Interviewer: The target is the FAD assembly factor SdhE from Paracoccaceae.

Target sequence: MDSVFATGVAAAAPEASDRLKRLRLRCWRRGTREMDLILGPYADGPLGELDPDALDEFERLIEAEDQDLYRWVSAQAAPPPDLAPAVLRIRAHLGVG

Starting antibody Fv, each chain numbered sequentially: VH: EVQLQESGPSLVKPSQTLSLTCSVTGDSVSGNYWSWIRKFPGNKLEYMGYIAYSGSTYYHPSLKSRISITRDTSKNQYYLQLNSVTTEDTATYYCASLTGSVWGAGTTVTVSS VL: DIVLTQSPATLSVTPGDSVSLSCRASQSVDFLFHWYQQKSHESPRLLIKYGSKLESGIPSRFSGSGSGTDFTLSINSVETEDFGMYFCQQLFSLPDTFGGGTKLEIK

The two are predicted to dock like this:
């Protein structure tokens, strides 16, 4: 209890915490093992450190069909220009060039 | 913080059923994919199968007639059953997470008369 | 099943040497490919995921490269704690398969 107030760091707003929780579920529950393997670990680590604009981009990205998303993050196809920054962040996490 | 621990018998007789338990702490057994993997004498690893968050299972084709992977969400455990074992089922059995980032310590099972 | 062939089977080195271990897949596995270390009486330890991504907590002397069919694990300046078995795994096509292993041993 005292450590939260003593550090001067405010707890995250409930809406922001709920948003990340829902996004993590969407990443781990894509419906195929391969997509869960790709998106799940990303959601458990890098996702929580994204700034609001990058998080908005990511949320739009995961609306895409899994077939397209896989091809983009595996560098087998170019993503739409407005989603490219989000795809490149995932590629960096995976180590895919 | 996720931890996996196998438990079960270390000796099973041929033709019996091998039953193992994996206890999961730090995560929900119904919230992820959980695997069984075994290592034979001679350092050969075999992926046996998984149970997904949905309860759907996958089994290695060579084991499909005699393997079952189940779970109990109230105990936060998942299980391996392997029927009609032979000495060729002697191995160290591991439970593991989908990503391979977390493995149990392993339990060695000898199938012998 | 996708066959993973690891070479060499045994690699004898002196601490401080740099080494490379090879794993070749019988068909493309894209980037769904991991490297593990396993020491005697321990469970496998994930080193490299997705072909090239270093797992959190693994020393930076470990690195991975390759994609598709040819993968390499490199250890820059081997330390005494690095001796043991190394396995590759493909996660692209079920059933997942593992390589036969490379034993890294002290010369």
């Amino acid at each position: 209890m005292d450590s939260v107030f003593a550090t001067g760091v405010a707890a995250a707003a409930p809406e922001a915490s709920d948003r990340l929780k829902r996004l993590r579920l969407r990443c781990w529950r894509r419906g195929t093992r391969e997509m869960d393997l790709i998106l799940g670990p990303y959601a458990d680590g890098p996702l929580g450190e994204l700034d609001p604009d990058a998080l908005d981009e990511f949320e739009r990205l995961i609306e895409a069909e899994d077939q397209d998303l896989y091809r983009w993050v595996s560098a087998q196809a170019a993503p739409p220009p407005d989603l490219a920054p989000a795809v490149l962040r995932i590629r960096a996490h995976l180590g895919v060039g | 913080e996720v931890q996996l621990q196998e438990s079960g018998p270390s000796l099973v007789k041929p033709s019996q059923t091998l039953s193992l338990t994996c206890s999961v702490t730090g995560d929900s057994v119904s919230g992820n994919y959980w695997s069984w993997i075994r290592k034979f004498p001679g350092n050969k690893l075999e992926y046996m199968g998984y149970i997904a968050y949905s309860g759907s299972t996958y089994y290695h084709p060579s084991l499909k007639s005699r393997i079952s992977i189940t779970r109990d969400t109230s105990k936060n455990q998942y299980y391996l059953q392997l029927n009609s074992v032979t000495t060729e089922d002697t191995a160290t059995y591991y439970c593991a997470s989908l990503t391979g980032s977390v493995w149990g310590a392993g339990t060695t099972v000898t199938v012998s008369s | 099943d996708i066959v993973l062939t690891q070479s060499p089977a045994t690699l004898s080195v002196t601490p401080g040497d740099s080494v490379s271990l090879s794993c070749r897949a019988s068909q493309s596995v894209d980037f769904l490919f991991h490297w593990y270390q396993q020491k005697s009486h321990e469970s496998p330890r994930l080193l490299i995921k997705y072909g090239s991504k270093l797992e959190s907590g693994i020393p930076s002397r470990f690195s991975g490269s390759g994609s598709g069919t040819d993968f390499t694990l490199s250890i820059n300046s081997v330390e005494t704690e690095d001796f043991g078995m190394y396995f590759c795994q493909q996660l692209f096509s079920l059933p997942d398969t593992f390589g036969g292993g490379t034993k890294l041993e002290i010369k």

Designer: All structures and binding effects here are predicted by computation, not measured.

Interviewer: What does light p.Phe92Asn do? This CDR-L3 phenylalanine only grazes target Glu34 and Tyr70.

Designer: Predicted affinity is far lower, and no reliable pose emerges. Such faint contacts don't explain that, though hydrophobic bulk may support the loop. The starting design remains the current lead.

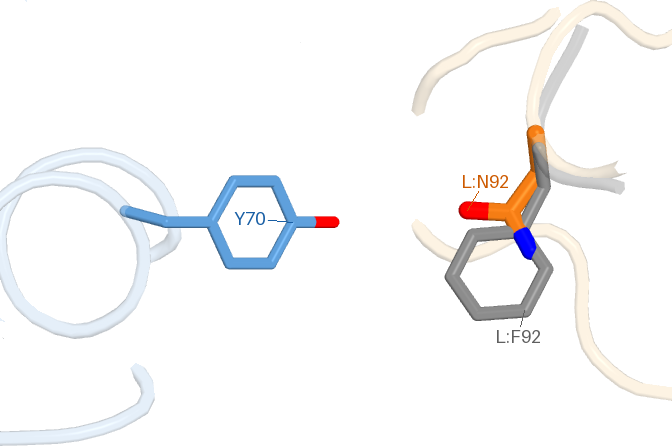
Light p.Phe92Asn near target Tyr70, with the old side chain gray, the new one orange and target residues blue. Dashes in these pictures mark polar contacts in a single prediction; only those that persist from model to model count as bonds in the text.

Interviewer: And heavy p.Gly31Ser + p.Asn32Gln, in CDR-H1? Gly31 brushes target Arg29, and Asn32 brushes target Trp28.

Designer: This design is more likely to bind, by the model, and becomes the current lead. Ser31 hydrogen-bonds through its backbone to Arg29, and the longer Gln32 rests against Trp28. Either could help.

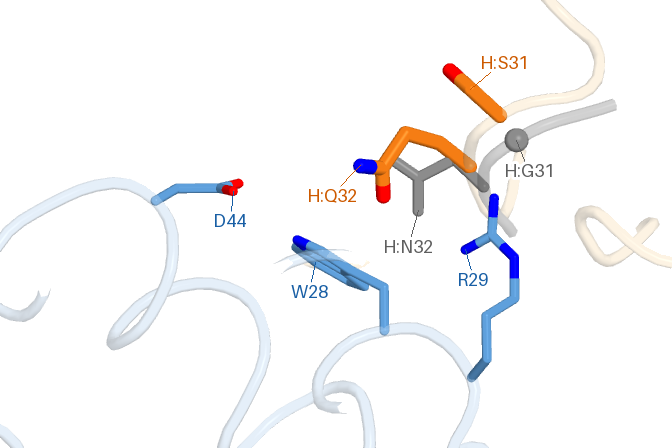
Heavy p.Gly31Ser + p.Asn32Gln with target Trp28 and Arg29.

Interviewer: What about light p.Phe92Tyr + p.Asp96Ser? Phe92 skims target Glu34 and Tyr70, while Asp96, also in CDR-L3, forms a salt bridge with target Arg33.

Designer: The model makes binding much less likely and finds no dependable pose. Serine cannot supply the salt bridge, a plausible cause, but the tyrosine may contribute.

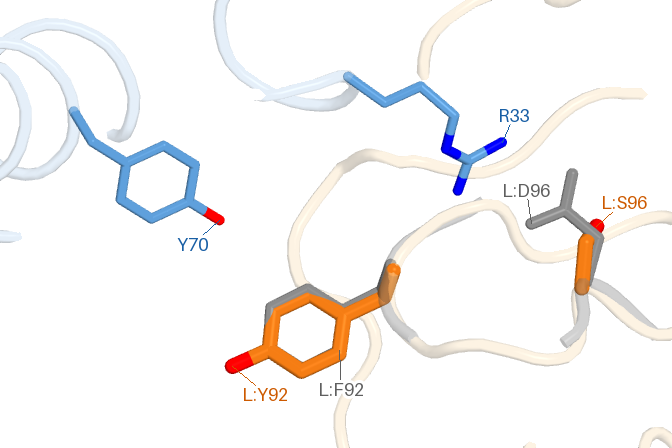
Light p.Phe92Tyr + p.Asp96Ser overlaid on the earlier pose, with target Arg33 and Tyr70.

Interviewer: Take heavy p.Tyr53Phe + light p.Leu94Lys. Tyr53, in CDR-H2, lies against target Trp28 and Arg29 and hydrogen-bonds to target Asp36. Light Leu94 contacts target Arg33.

Designer: Predicted affinity falls sharply. Phe53 keeps only Arg29. Lys94 still meets Arg33, so repulsion between positive charges may be responsible, though the mutations aren't separated.

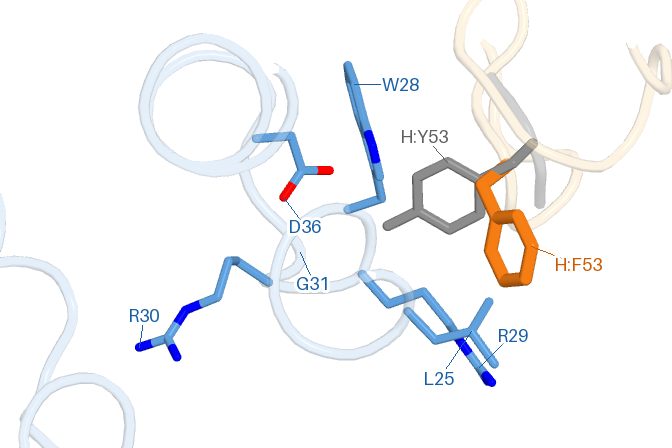
Heavy p.Tyr53Phe with target Trp28, Arg29 and Asp36.

Interviewer: How does heavy p.Gln32Asn + p.Tyr53Ser fare? Both old residues touch target Trp28, and Tyr53 also reaches target Arg29 and Asp36.

Designer: Predicted affinity is about the same, so the current lead stays. Both new residues touch Trp28, and Ser53 trades the Asp36 bond for hydrogen bonds to Arg29. Light Lys53 gains contacts with target Ala92 and Leu94. Gains and losses may cancel.

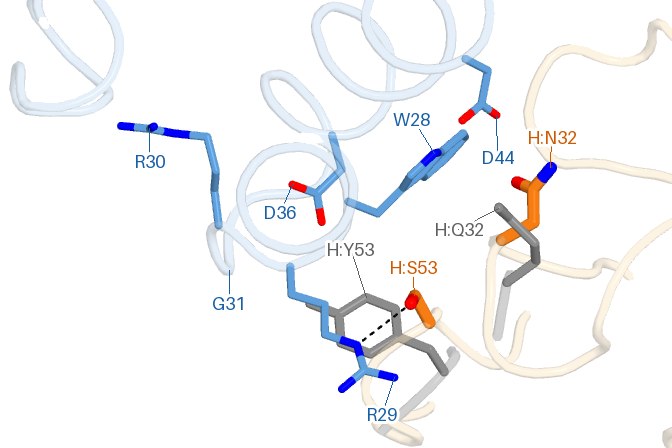
Heavy p.Gln32Asn + p.Tyr53Ser with target Trp28, Arg29 and Asp36.

Interviewer: And heavy p.Leu98Asp? This CDR-H3 leucine sits against target Arg33 and Leu37.

Designer: It is less likely to bind, by the model. Asp98 forms a salt bridge with Arg33 and keeps Leu37, which heavy Tyr33 now also touches. But light Leu91 loses its contacts with both target residues, which may outweigh the new charge pair.

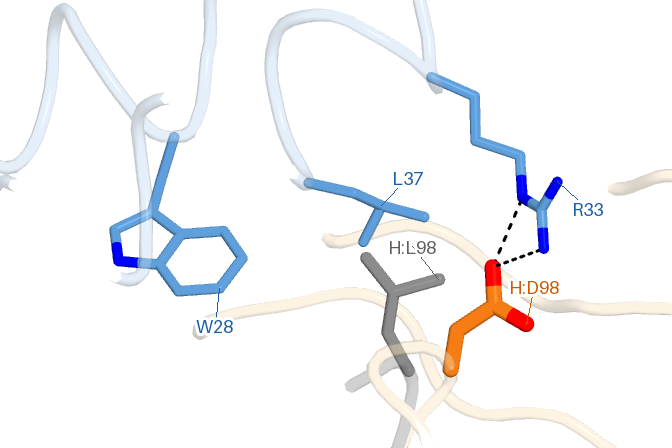
Heavy p.Leu98Asp with target Trp28, Arg33 and Leu37.

Interviewer: What follows from heavy p.Tyr53Trp + light p.Tyr50Leu? Heavy Tyr53 contacts target Trp28, Arg29 and Asp36. Light Tyr50, in CDR-L2, hydrogen-bonds to the backbone of target Leu37 and touches target Leu94.

Designer: Predicted affinity is lower. Trp53 bonds to the Trp28 backbone and touches Arg29, but loses Asp36. Leu50 merely leans on Leu37, and light Ser52 loses its bond to target Gly95. A loosened CDR-L2 could be the cost, though the tryptophan may share the blame.

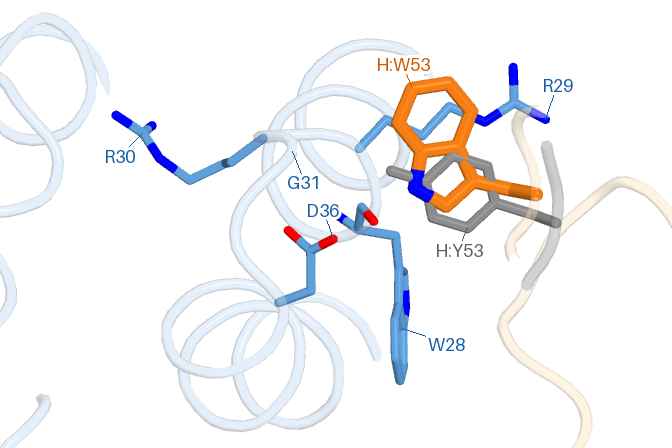
Heavy p.Tyr53Trp with target Trp28, Arg29 and Asp36.

Interviewer: What about heavy p.Tyr53Ser alone, replacing the ring that meets target Trp28, Arg29 and Asp36?

Designer: Predicted affinity is higher, making this the current lead. Ser53 hydrogen-bonds to Arg29 through backbone and side chain, and heavy Ser30 adds a backbone bond. A small polar residue seems to let the arginine settle in, despite heavy Arg71 nearby. Since this mutation brings no gain alongside heavy Asn32, Gln32 appears preferable.

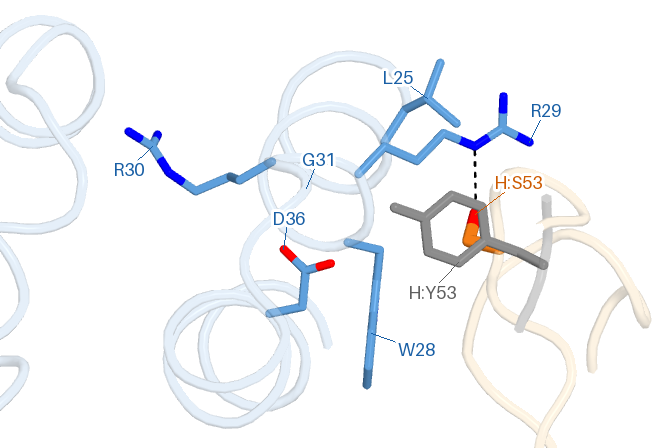
Heavy p.Tyr53Ser with target Trp28, Arg29 and Asp36.

Interviewer: Consider heavy p.Ser53Leu + light p.Leu32Lys. Ser53 bonds to target Arg29, and Leu32, in CDR-L1, nestles against target Glu34 and Leu37.

Designer: By the model, binding is far less likely, with no trustworthy pose. Leucine has no hydroxyl for Arg29, and lysine puts a charge beside hydrophobic Leu37, even with Glu34 close. Either might be responsible.

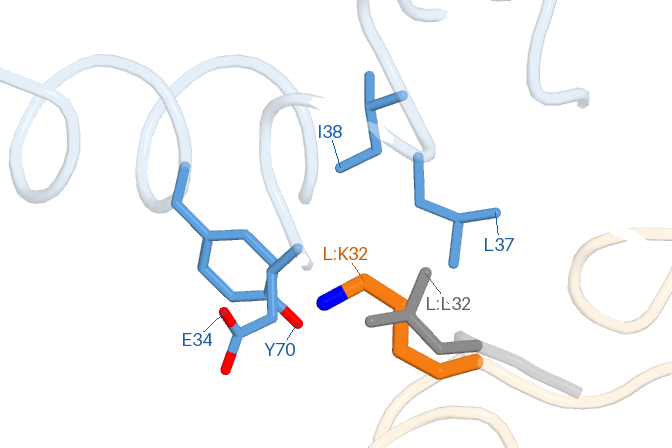
Light p.Leu32Lys overlaid on the earlier pose, with target Glu34, Leu37, Ile38 and Tyr70.

Interviewer: And light p.Phe31Tyr + p.Asp96Ser? Phe31, in CDR-L1, sits among target Ile38, Tyr70, Ser74, Leu94 and Val96. Asp96 pairs with target Arg33.

Designer: Predicted affinity is much lower, and the pose is uncertain. A hydroxyl may fit poorly in that largely hydrophobic pocket, and the salt bridge is forfeited too.

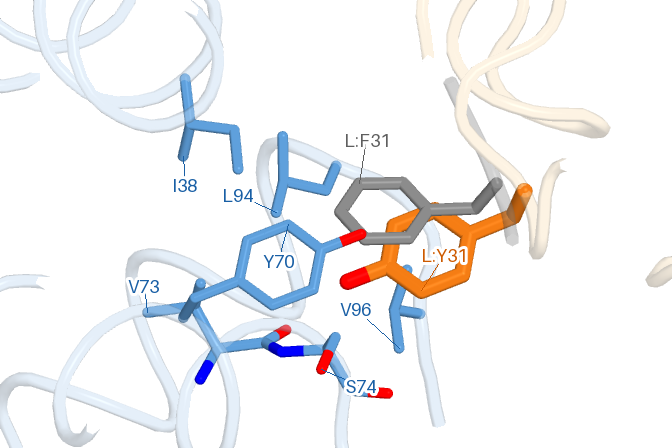
Light p.Phe31Tyr overlaid on the earlier pose, with target Ile38, Tyr70, Ser74, Leu94 and Val96.

Interviewer: What does light p.Phe31Thr do alone, replacing the ring in that same target pocket?

Designer: It is far less likely to bind, by the model, which cannot place it reliably. Threonine is probably too small and polar to fill the space.

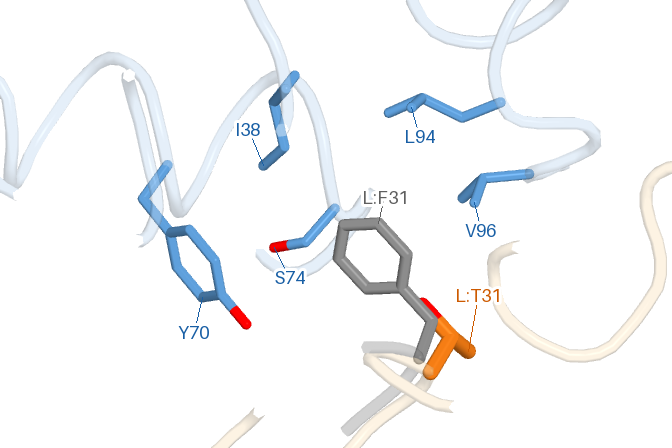
Light p.Phe31Thr overlaid on the earlier pose, with target Ile38, Tyr70, Ser74, Leu94 and Val96.

Interviewer: How about light p.Phe92Leu? The phenylalanine now grazes target Arg33, Glu34 and Tyr70.

Designer: Predicted affinity is essentially unchanged, and the current lead holds. Leucine makes the same faint contacts, while light Asp30 loses its bond to target Gln76. Compared with asparagine, this suggests hydrophobicity matters here and a ring is optional.

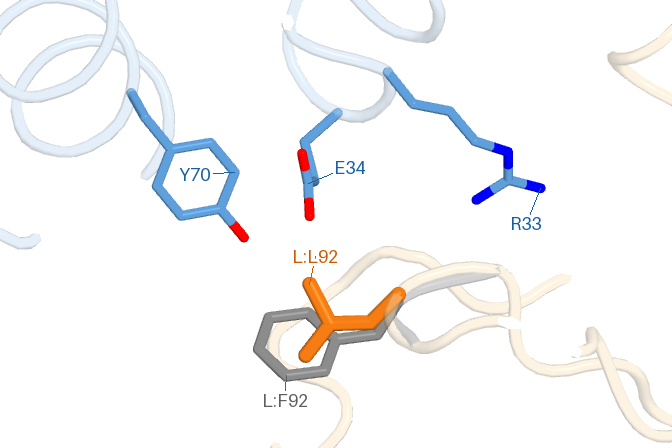
Light p.Phe92Leu with target Arg33, Glu34 and Tyr70.

Interviewer: And light p.Asp96Glu, at the salt bridge with target Arg33?

Designer: It is about as likely to bind, by the model, and isn't carried forward. Glutamate keeps the bridge, and light Phe92 gains a backbone bond to Arg33. Charge seems to matter more than length.

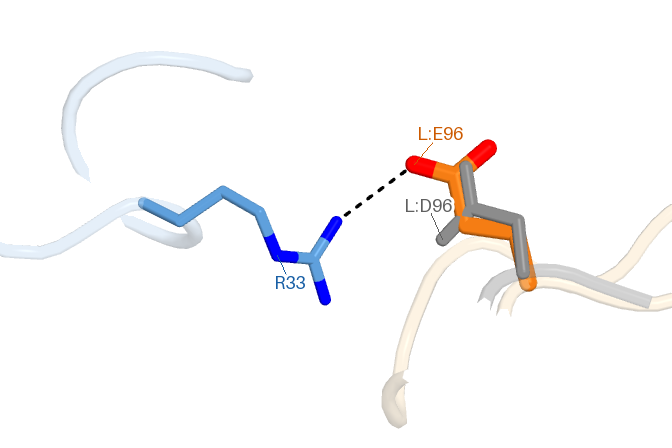
Light p.Asp96Glu with target Arg33.

Interviewer: What comes of heavy p.Ser54Asp + p.Leu98Asp? Ser54, in CDR-H2, skims target Arg29, and Leu98 now touches only target Leu37.

Designer: Predicted affinity rises, and this becomes the current lead. Asp54 lies against Arg29, while Asp98 bridges to Arg33 and keeps Leu37. Heavy framework Tyr47 also bonds to Arg33, although some hydrophobic contacts elsewhere go. Acids plausibly suit these arginines. Yet Asp98 alone lowers predicted affinity in the Tyr53 design, so the gain may come from Asp54 or from the changed surroundings.

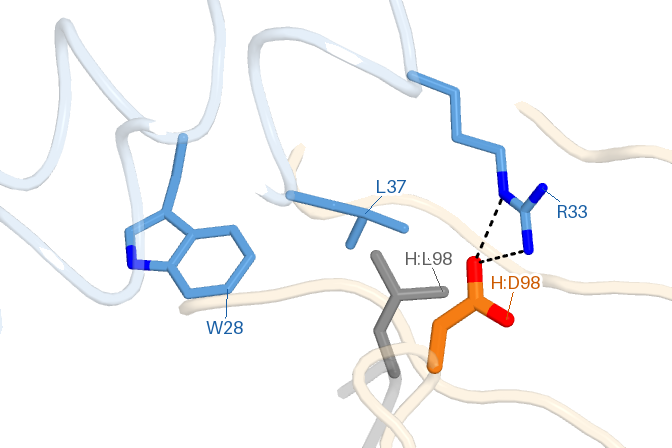
Heavy p.Leu98Asp with target Trp28, Arg33 and Leu37.

Interviewer: And heavy p.Asp98Trp + light p.Phe31Tyr? Asp98 engages target Arg33 and Leu37, and Phe31 contacts target Tyr70, Ser74, Leu94 and Val96.

Designer: Binding is much less likely, by the model, and no convincing pose appears. Tryptophan removes a charge and may crowd the interface, while tyrosine again brings a hydroxyl to the pocket. Their effects can't be separated.

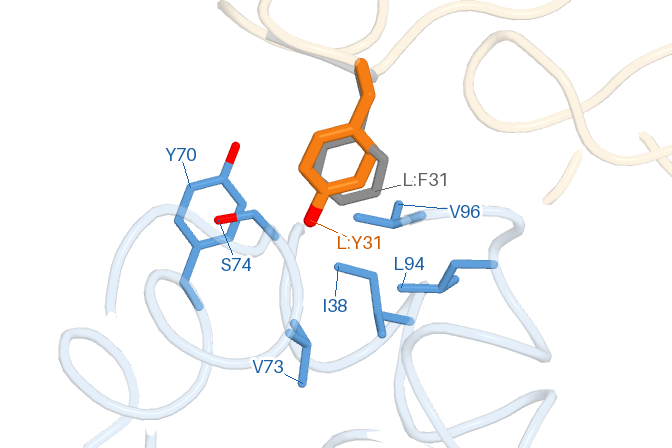
Light p.Phe31Tyr overlaid on the earlier pose, with target Tyr70, Ser74, Leu94 and Val96.

Interviewer: Which design is best overall?

Designer: The one carrying heavy p.Gly31Ser + p.Asn32Gln + p.Tyr53Ser + p.Ser54Asp + p.Leu98Asp, with the light chain unchanged. Its predicted affinity is far higher than at the start, and its interface is modelled with confidence.

Final sequence: VH: EVQLQESGPSLVKPSQTLSLTCSVTGDSVSSQYWSWIRKFPGNKLEYMGYIASDGSTYYHPSLKSRISITRDTSKNQYYLQLNSVTTEDTATYYCASDTGSVWGAGTTVTVSS VL: DIVLTQSPATLSVTPGDSVSLSCRASQSVDFLFHWYQQKSHESPRLLIKYGSKLESGIPSRFSGSGSGTDFTLSINSVETEDFGMYFCQQLFSLPDTFGGGTKLEIK

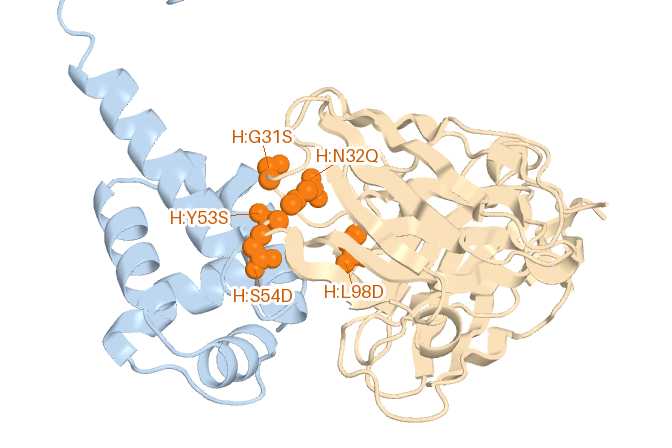
The final complex, with the target pale blue, the binder pale orange and side chains that differ from the start as orange spheres.

Interviewer: What does this target want from a binder?

Designer: The predictions favor acidic and aromatic partners around target Arg33: aspartate or glutamate at light 96, heavy Tyr33, Tyr47 and Tyr50, and heavy Asp98, though that helps, if at all, only alongside heavy Ser53 and Asp54. Those two small polar residues meet target Arg29, while heavy Gln32 covers target Trp28.

On the light chain, they favor Phe31 in the pocket by target Tyr70, Leu94 and Val96, Tyr50 bonding to the target's Leu37 backbone, and a hydrophobic residue at 92. They argue against threonine at light 31 and asparagine at light 92. Less certainly, since these appear only in pairs, they disfavor tyrosine at light 31, losing the acid at light 96, lysine at light 32 or 94, and bulky replacements at heavy 53 or 98.